A nanobody against the loops of a Chitinophagaceae acetyltransferase

This site posed a problem of mixed chemistry. Its loops displayed small nonpolar side chains, many of them valines, among charged residues and exposed backbone groups, so a binder had to cover a greasy surface while accommodating its polar neighbours. The target was an acetyltransferase from a Chitinophagaceae bacterium, possibly just one domain of it, and the binder was a 122-residue nanobody. All structures and effects on binding here were a model's predictions, presumably sensible but never measured.

Target sequence: MIAANVTINPLAFIATGAICNTGCIVEHECAVGEFAHIGPGAVLCGNVKVGAGSFVGANAVIRQGVTIGNNAMIGAGAVVVKDVADGVTVVGVPAK

Starting nanobody: QVQLVESGGGSAQPGGSLRLSCAVSGSLSSGFVVGWFRQAPGKQRELVARIYSRGGRPNYADSVKGRFTISRDNGWNTVYLQSNSLKPEDSAVYYCNVIDLLREREEDYIYWGQGTQVTVSS

Modelled complex:
């Protein structure tokens, strides 16, 4: 599902059941896994991978090249600068 | 390499206002986050506000919503924190921070200023 005012740039892949919510930005070469949720206003910088079932909170920003694992949770407003393992929750700026 | 210099700190009375400035110099990519943090004596450094260079709404700590506003000039040479309705609890050293999101991971991408003191009389 792709909500209003979503930007999805070239070579991005959005898998089955994924939600790209209102006003989020999916930059070039990102991959969004099955049933993952990209929250309102969140930004995936270039070449970001979001694993299946993961949740990226509203207005979060994910640094270029980061891999977020399966079933991970990114807190609202977080700025993620390092890879996030499967099942991990991170919050804050920078996210930990 | 990026350098950050904060200014505009000082003393205020409760209910007063201060405008903090962060002068940004050096080379940034097109995608970065600027944040204001603060640290009071004996407390952990906390995020106050942050703004993304490529759009979106600013984020604020609950403790400052409605009172503080982050903004910037058109060229991102200066980032501001307009701090209104000041309380004694707002007394802290305020730090400017930049996270450059589009730099390669081998390079430095997180930068801090030296801080500016804000003191609100009790």
């Amino acid at each position: 599902m792709i909500a209003a005012n979503v930007t999805i740039n070239p070579l991005a892949f959005i898998a089955t059941g994924a939600i790209c919510n209102t006003g989020c930005i999916v930059e070039h070469e990102c991959a969004v896994g099955e049933f993952a949720h990209i929250g309102p206003g969140a930004v995936l910088c270039g070449n970001v991978k979001v694993g299946a079932g993961s949740f990226v909170g509203a207005n979060a920003v994910i640094r270029q090249g980061v891999t977020i694992g399966n079933n991970a949770m990114i807190g609202a407003g977080a700025v993620v600068v390092k890879d996030v393992a499967d099942g991990v929750t991170v919050v804050g700026v920078p996210a930990k | 390499q990026v350098q950050l210099v904060e200014s505009g700190g000082g003393s205020a009375q409760p209910g007063g206002s201060l405008r903090l400035s962060c002068a940004v110099s050096g080379s940034l990519s097109s995608g970065f986050v600027v944040g204001w943090f603060r640290q009071a004596p004996g407390k952990q450094r906390e995020l106050v506000a942050r703004i993304y260079s490529r759009g979106g709404r600013p984020n604020y700590a609950d403790s400052v919503k409605g009172r503080f506003t982050i903004s910037r000039d058109n060229g991102w040479n200066t980032v501001y924190l307009q701090s209104n309705s000041l309380k004694p609890e707002d007394s802290a050293v305020y730090y400017c921070n930049v996270i450059d999101l589009l730099r390669e991971r081998e390079e430095d991408y997180i930068y801090w200023g030296q801080g500016t003191q804000v003191t609100v009389s009790s």

Numbering ran sequentially along each chain rather than by an antibody scheme. At the start, the binder's CDR2 lay near target E27, V43 and V61, its CDR3 ran along target R63 and Q64, and framework residues F37 and L47 rested on target V93. Each step changed the parent, meaning the best design up to that point.

Step 1 was R54→E/L101→M. In the binder, R54 had formed a salt bridge with target E27, while L101 had lain against target C45 and R63 and made a backbone hydrogen bond with Q64. The pair was superior by the score and became the parent. E54 only grazed target I25, but M101 kept the backbone bond and packed against target V61, R63 and V79. Flexible methionine may have fitted the valines well enough to outweigh the lost salt bridge, though neither change was tested alone.

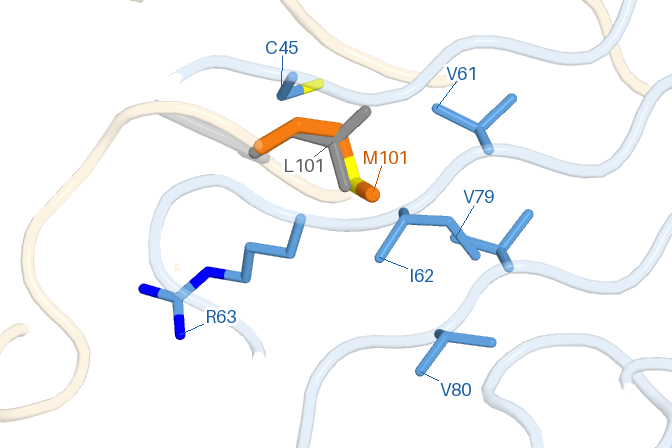
L101→M near target C45, V61, R63 and V79, with the old side chain gray, the new one orange and target residues blue. Throughout, dashed lines are the polar contacts of just the one model drawn; the discussion ignores those that don't recur across predictions.

Step 2 tried D100→L/Y109→H. D100 had only brushed target R63, and Y109 had rested on target R63 and V81. The result was a large predicted loss. The model could not place the binder with confidence, leaving the cause open; removing an acid near the arginine and shrinking the aromatic ring were both candidates.

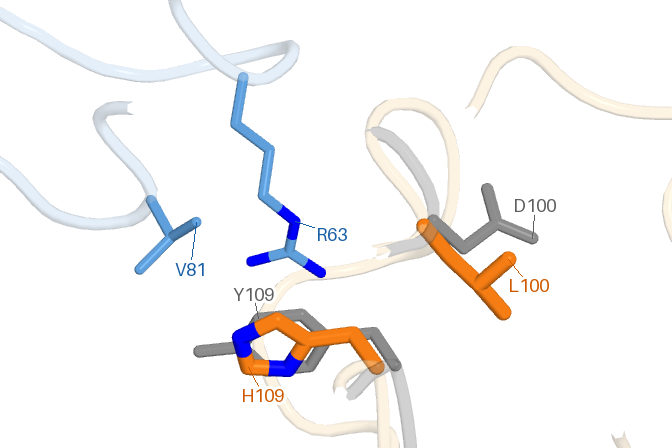
Y109→H and D100→L beside target R63 and V81.

In step 3, V33→F/R50→S replaced a CDR1 valine that sat on target V79 and an arginine that touched target G77 and V79 and hydrogen-bonded to the backbone of target N59 and G77. This was expected to hurt badly. F33 reached target V79 and V93, but S50 held no lasting contact and binder L47 left V93. Crowding by the ring or the gap left by serine could have been responsible.

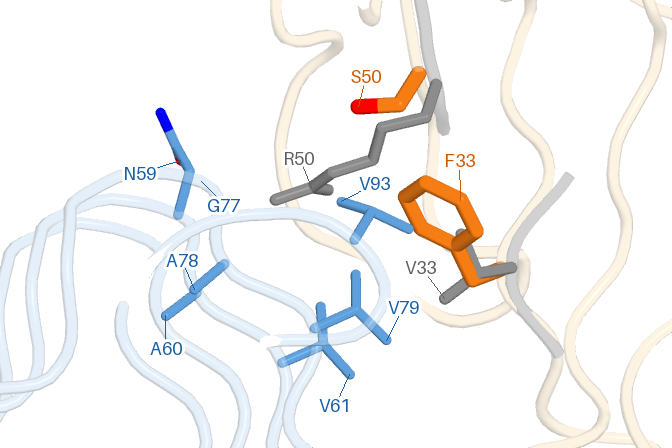
R50→S and V33→F near target N59, G77, V79 and V93.

Step 4 made the single change M101→E, at the residue covering target V61, R63 and V79. It was far inferior by the score, and no reliable pose emerged. Despite the nearby arginine, pressing a carboxylate against two valines probably cost too much in lost hydration.

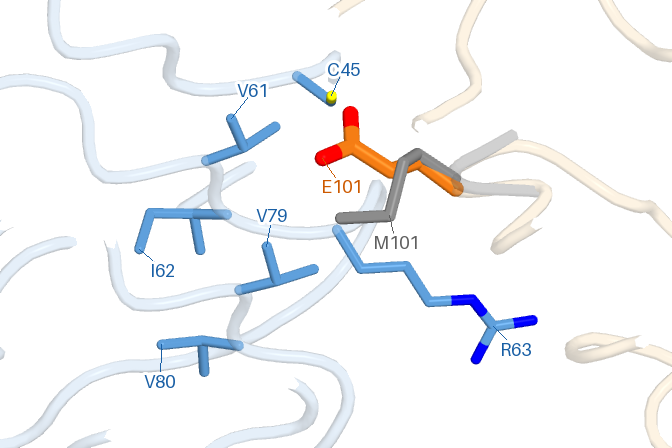
M101→E, overlaid on the parent's pose, among target V61, R63 and V79.

Step 5 combined E54→K/I99→L. E54 had skimmed target I25, and I99 had leaned on target P94. A large predicted loss followed, with the binder's position uncertain. No contacts were available to show whether the charge reversal or leucine's different branching was responsible.

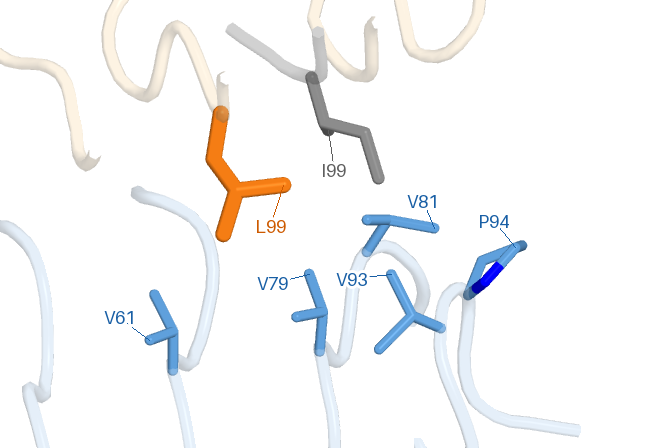
I99→L near target V79, V93 and P94.

Step 6, R50→H/M101→W, altered both the arginine bonded to the backbone of target N59 and G77 and the methionine on target V61, R63 and V79. The variant was inferior by the score. H50 kept the bond to G77 but not to N59. W101 spread over target C45, V61, R63 and Q64, hydrogen-bonding to Q64, but left V79. Binder L102 lost its packing and R103 its backbone bond to target R63, suggesting that the bulky indole displaced CDR3.

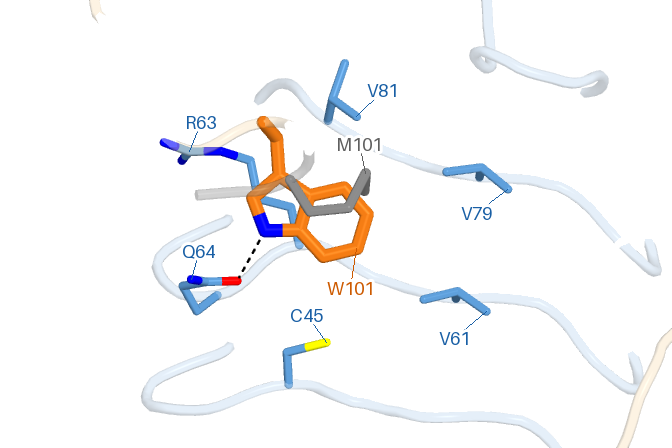
M101→W near target C45, V61, R63 and Q64, with the parent overlaid on the new pose.

Step 7 was V33→G/N59→F. V33 had packed against target V79, and the binder's N59 had lightly touched the target's own N59 and G77. The changes were expected to hurt severely, and the model found no convincing pose. Glycine may have left V79 poorly covered, or the ring may not have fitted.

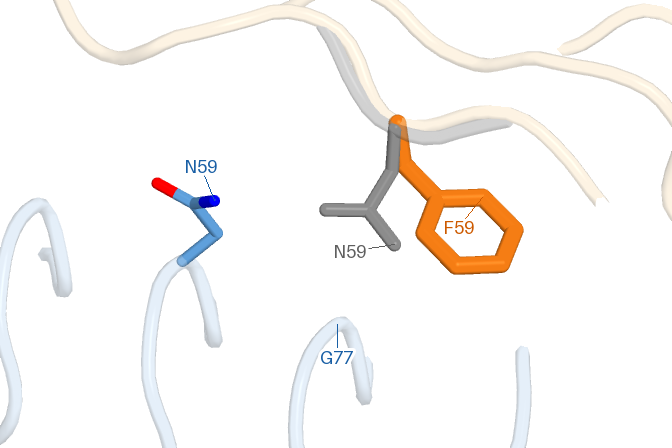
Binder N59→F, overlaid on the parent's pose, beside target N59 and G77.

In step 8, M101→L/Y109→I restored the original leucine in place of the methionine on target V61, R63 and V79, and replaced the tyrosine on target R63 and V81. This brought a predicted loss. I109 kept the tyrosine's partners, whereas L101 exchanged target V79 for C45, and binder R105 lost its salt bridge to target D83. Leucine's shorter reach and the broken ion pair were plausible causes.

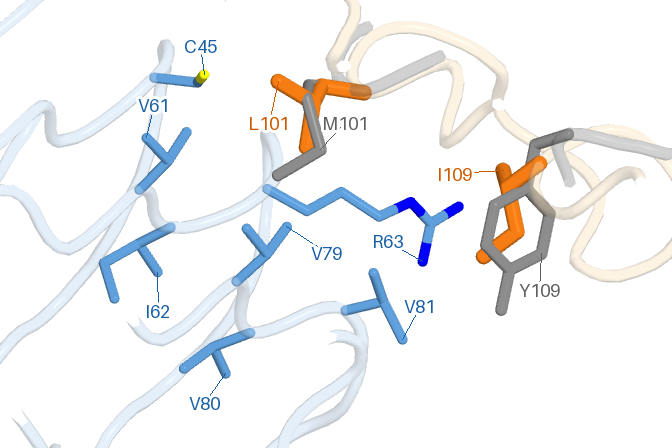
M101→L and Y109→I near target C45, V61, R63, V79 and V81.

Step 9 removed two arginines with R50→L/R105→Y. R50 had bonded to the backbone of target N59 and G77. R105 had packed on target R63 and V66, close to R63's like charge, while bonding to the G65 backbone and pairing with D83. By the score, the variant was inferior. L50 made only glancing contacts and Y105 no persistent ones. Tyrosine could not replace the salt bridge, which may have mattered more than relieving the repulsion.

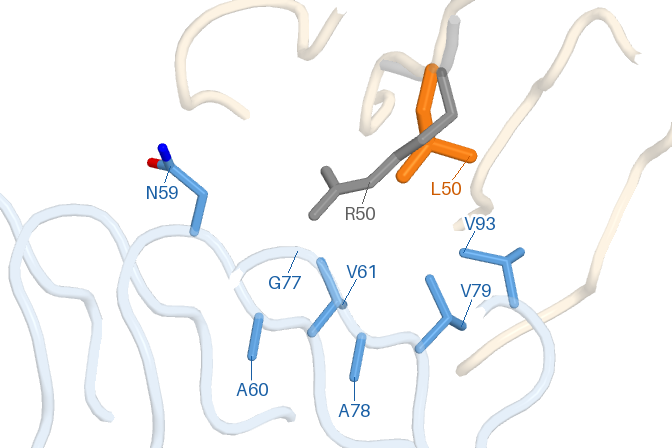
R50→L near target N59, G77, V79 and V93.

Step 10 tried R50→M/M101→Q, again giving up the arginine's bonds to target N59 and G77 and the methionine's packing on target V61, R63 and V79. The predicted loss was large, with no dependable pose. Glutamine resembles methionine in size but is polar, so the result fitted a preference for a nonpolar residue at 101, although M50 may have contributed.

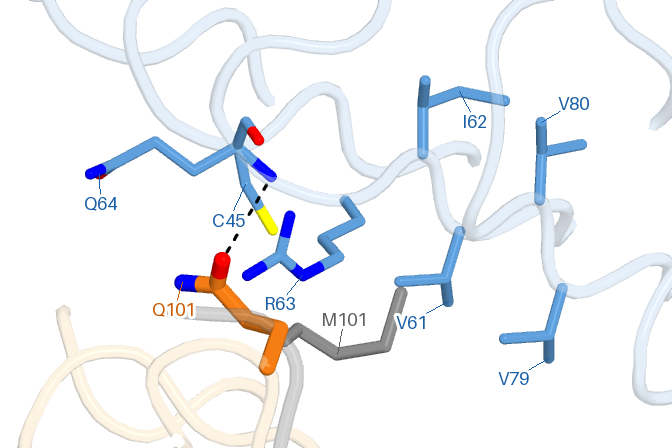
M101→Q among target V61, R63, Q64 and V79.

Step 11 was G55→Y/R103→K. G55 had hardly reached target I25, and R103 had bonded to target R63 through its own backbone. A predicted gain made this the new parent. Y55 packed against target I25 and V43 and hydrogen-bonded to E27, while K103 kept the backbone bond. Tyrosine was the likelier contributor, offering a ring to the nonpolar residues and a hydroxyl to the acid.

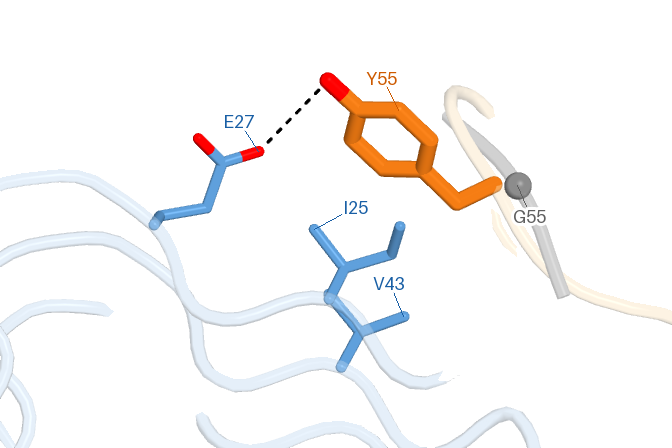
G55→Y beside target I25, E27 and V43.

In step 12, R50→N/E54→K replaced the arginine bonded to the backbone of target N59 and G77 and a glutamate that now had no stable contact. The pair was expected to help and was carried forward. N50 merely brushed target V79 and V93, K54 grazed target E27, and binder L47 left V93. The contacts did not explain the gain, though lysine may have suited the charge of E27 better. R50 was evidently dispensable, and suspicion for step 5 shifted toward I99→L.

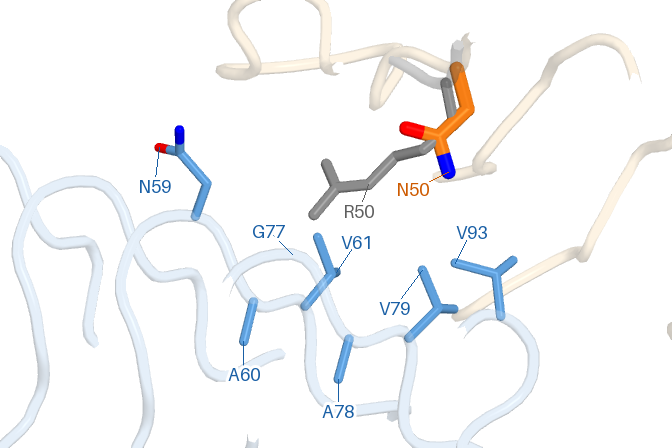
R50→N near target N59, G77, V79 and V93.

Step 13 shortened two side chains with L102→V/I110→A. L102 had rested on target C45 and Q64, and I110 had just reached target P94. The design was far inferior by the score. V102 made a backbone bond to Q64 but lost the packing, A110 had no lasting contact, and binder E104 lost its backbone bond to target R63. Less nonpolar coverage probably loosened CDR3.

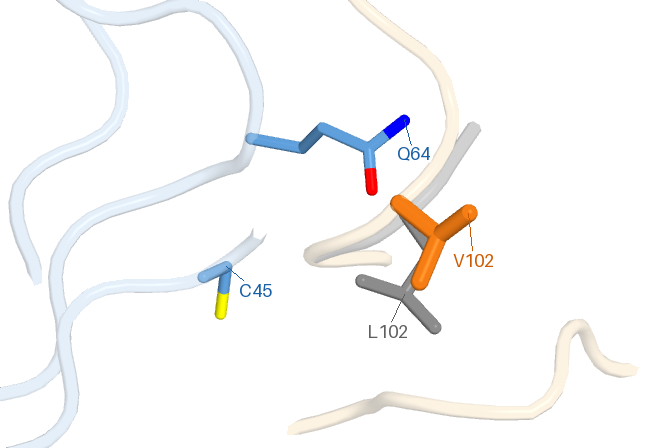
L102→V beside target C45 and Q64.

Step 14 was Y52→W/K103→R. Y52 had covered target V43 and V61, and the backbone of K103 had bonded to target R63. These changes were expected to hurt considerably. R103 kept that bond and W52 added target C45, but binder Y55 lost both its hydrogen bond to target E27 and its packing on V43. The larger ring seemed to have pushed its neighbour aside.

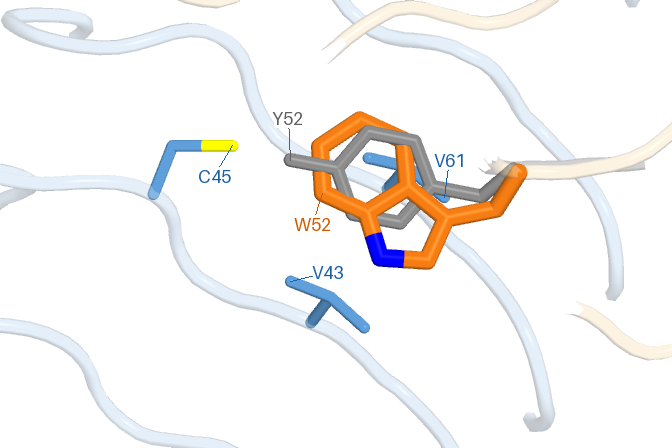
Y52→W near target V43, C45 and V61.

Step 15, I99→R/L102→S, replaced an isoleucine on target V79 and P94 and the leucine on target C45 and Q64. It gave a large predicted loss and no trustworthy pose. Both changes put polar groups where hydrocarbon had met the target, and either could have been costly.

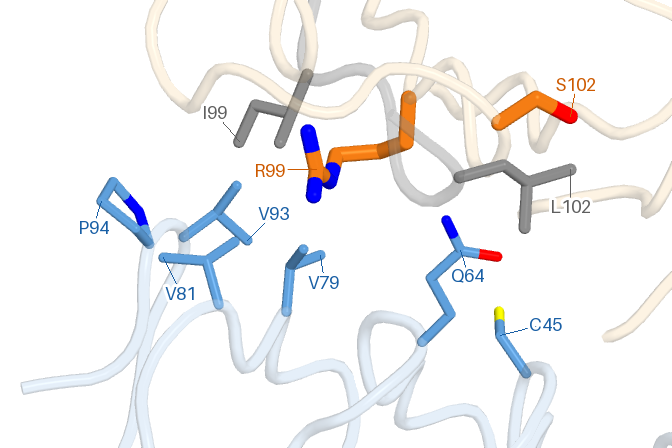
I99→R and L102→S near target C45, Q64, V79 and P94.

Step 16 made I110→P alone, at a residue in faint contact with target P94. It was inferior by the score. P110 made no consistent contact, and neighbouring Y109 came away from target R63 and V81. Proline's rigid backbone probably distorted the base of CDR3.

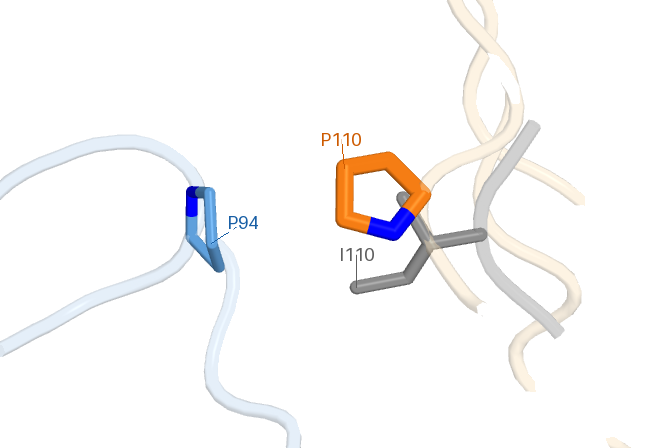
I110→P beside target P94.

Step 17 was E104→G, at a residue whose backbone had hydrogen-bonded to target R63. The change was a predicted gain and was kept. G104 scarcely touched R63 and Y109 left target R63 and V81. However, the backbone of binder D108 now bonded to R63, I110 packed on target P94, and the two chains' N59 residues formed a hydrogen bond. Glycine's flexibility may have let the loop settle differently around the arginine.

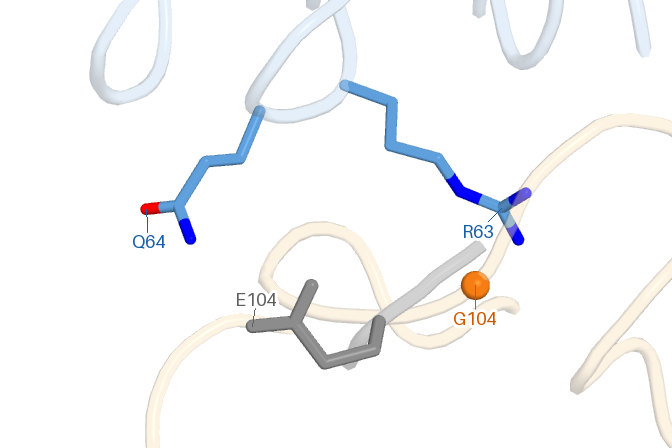
E104→G near target R63 and Q64.

That design was the best overall and far superior to the start by the score, with a confidently predicted interface. It carried R50→N/R54→K/G55→Y/L101→M/R103→K/E104→G.

Final nanobody: QVQLVESGGGSAQPGGSLRLSCAVSGSLSSGFVVGWFRQAPGKQRELVANIYSKYGRPNYADSVKGRFTISRDNGWNTVYLQSNSLKPEDSAVYYCNVIDMLKGREEDYIYWGQGTQVTVSS

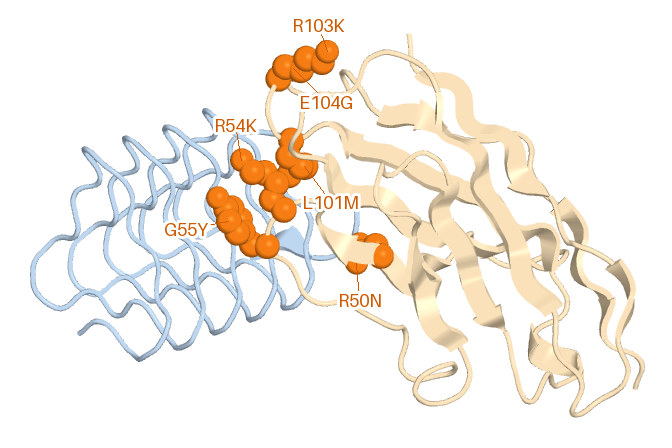
The final complex, with the target pale blue, the binder pale orange and side chains differing from the start as orange spheres.

The predictions favored nonpolar cover for the middle of this site, led by a flexible methionine at binder position 101 over target V61, I62, R63 and V79. Around it, binder V33 covered target V61 and V79, L102 met C45, I99 and I110 met P94, and F37 met V93. Tyrosines suited binder positions 52 and 55, the first on target V43 and V61, the second on I25 and hydrogen-bonded to E27.

Target R63 and Q64 were held largely by the binder's backbone, R63 through D100, E106 and D108, and Q64 through M101 and L102, with glycine favored at 104. Binder R105 supplied the salt bridge to target D83 and a bond to the G65 backbone, whereas the starting arginines at 50 and 54 were replaceable.

The clearest things to avoid were an acid at binder position 101 and proline at 110. Paired changes also argued, less directly, against glutamine at 101, tryptophan at 52 or 101, smaller residues at 102, and replacing V33, I99 or R105.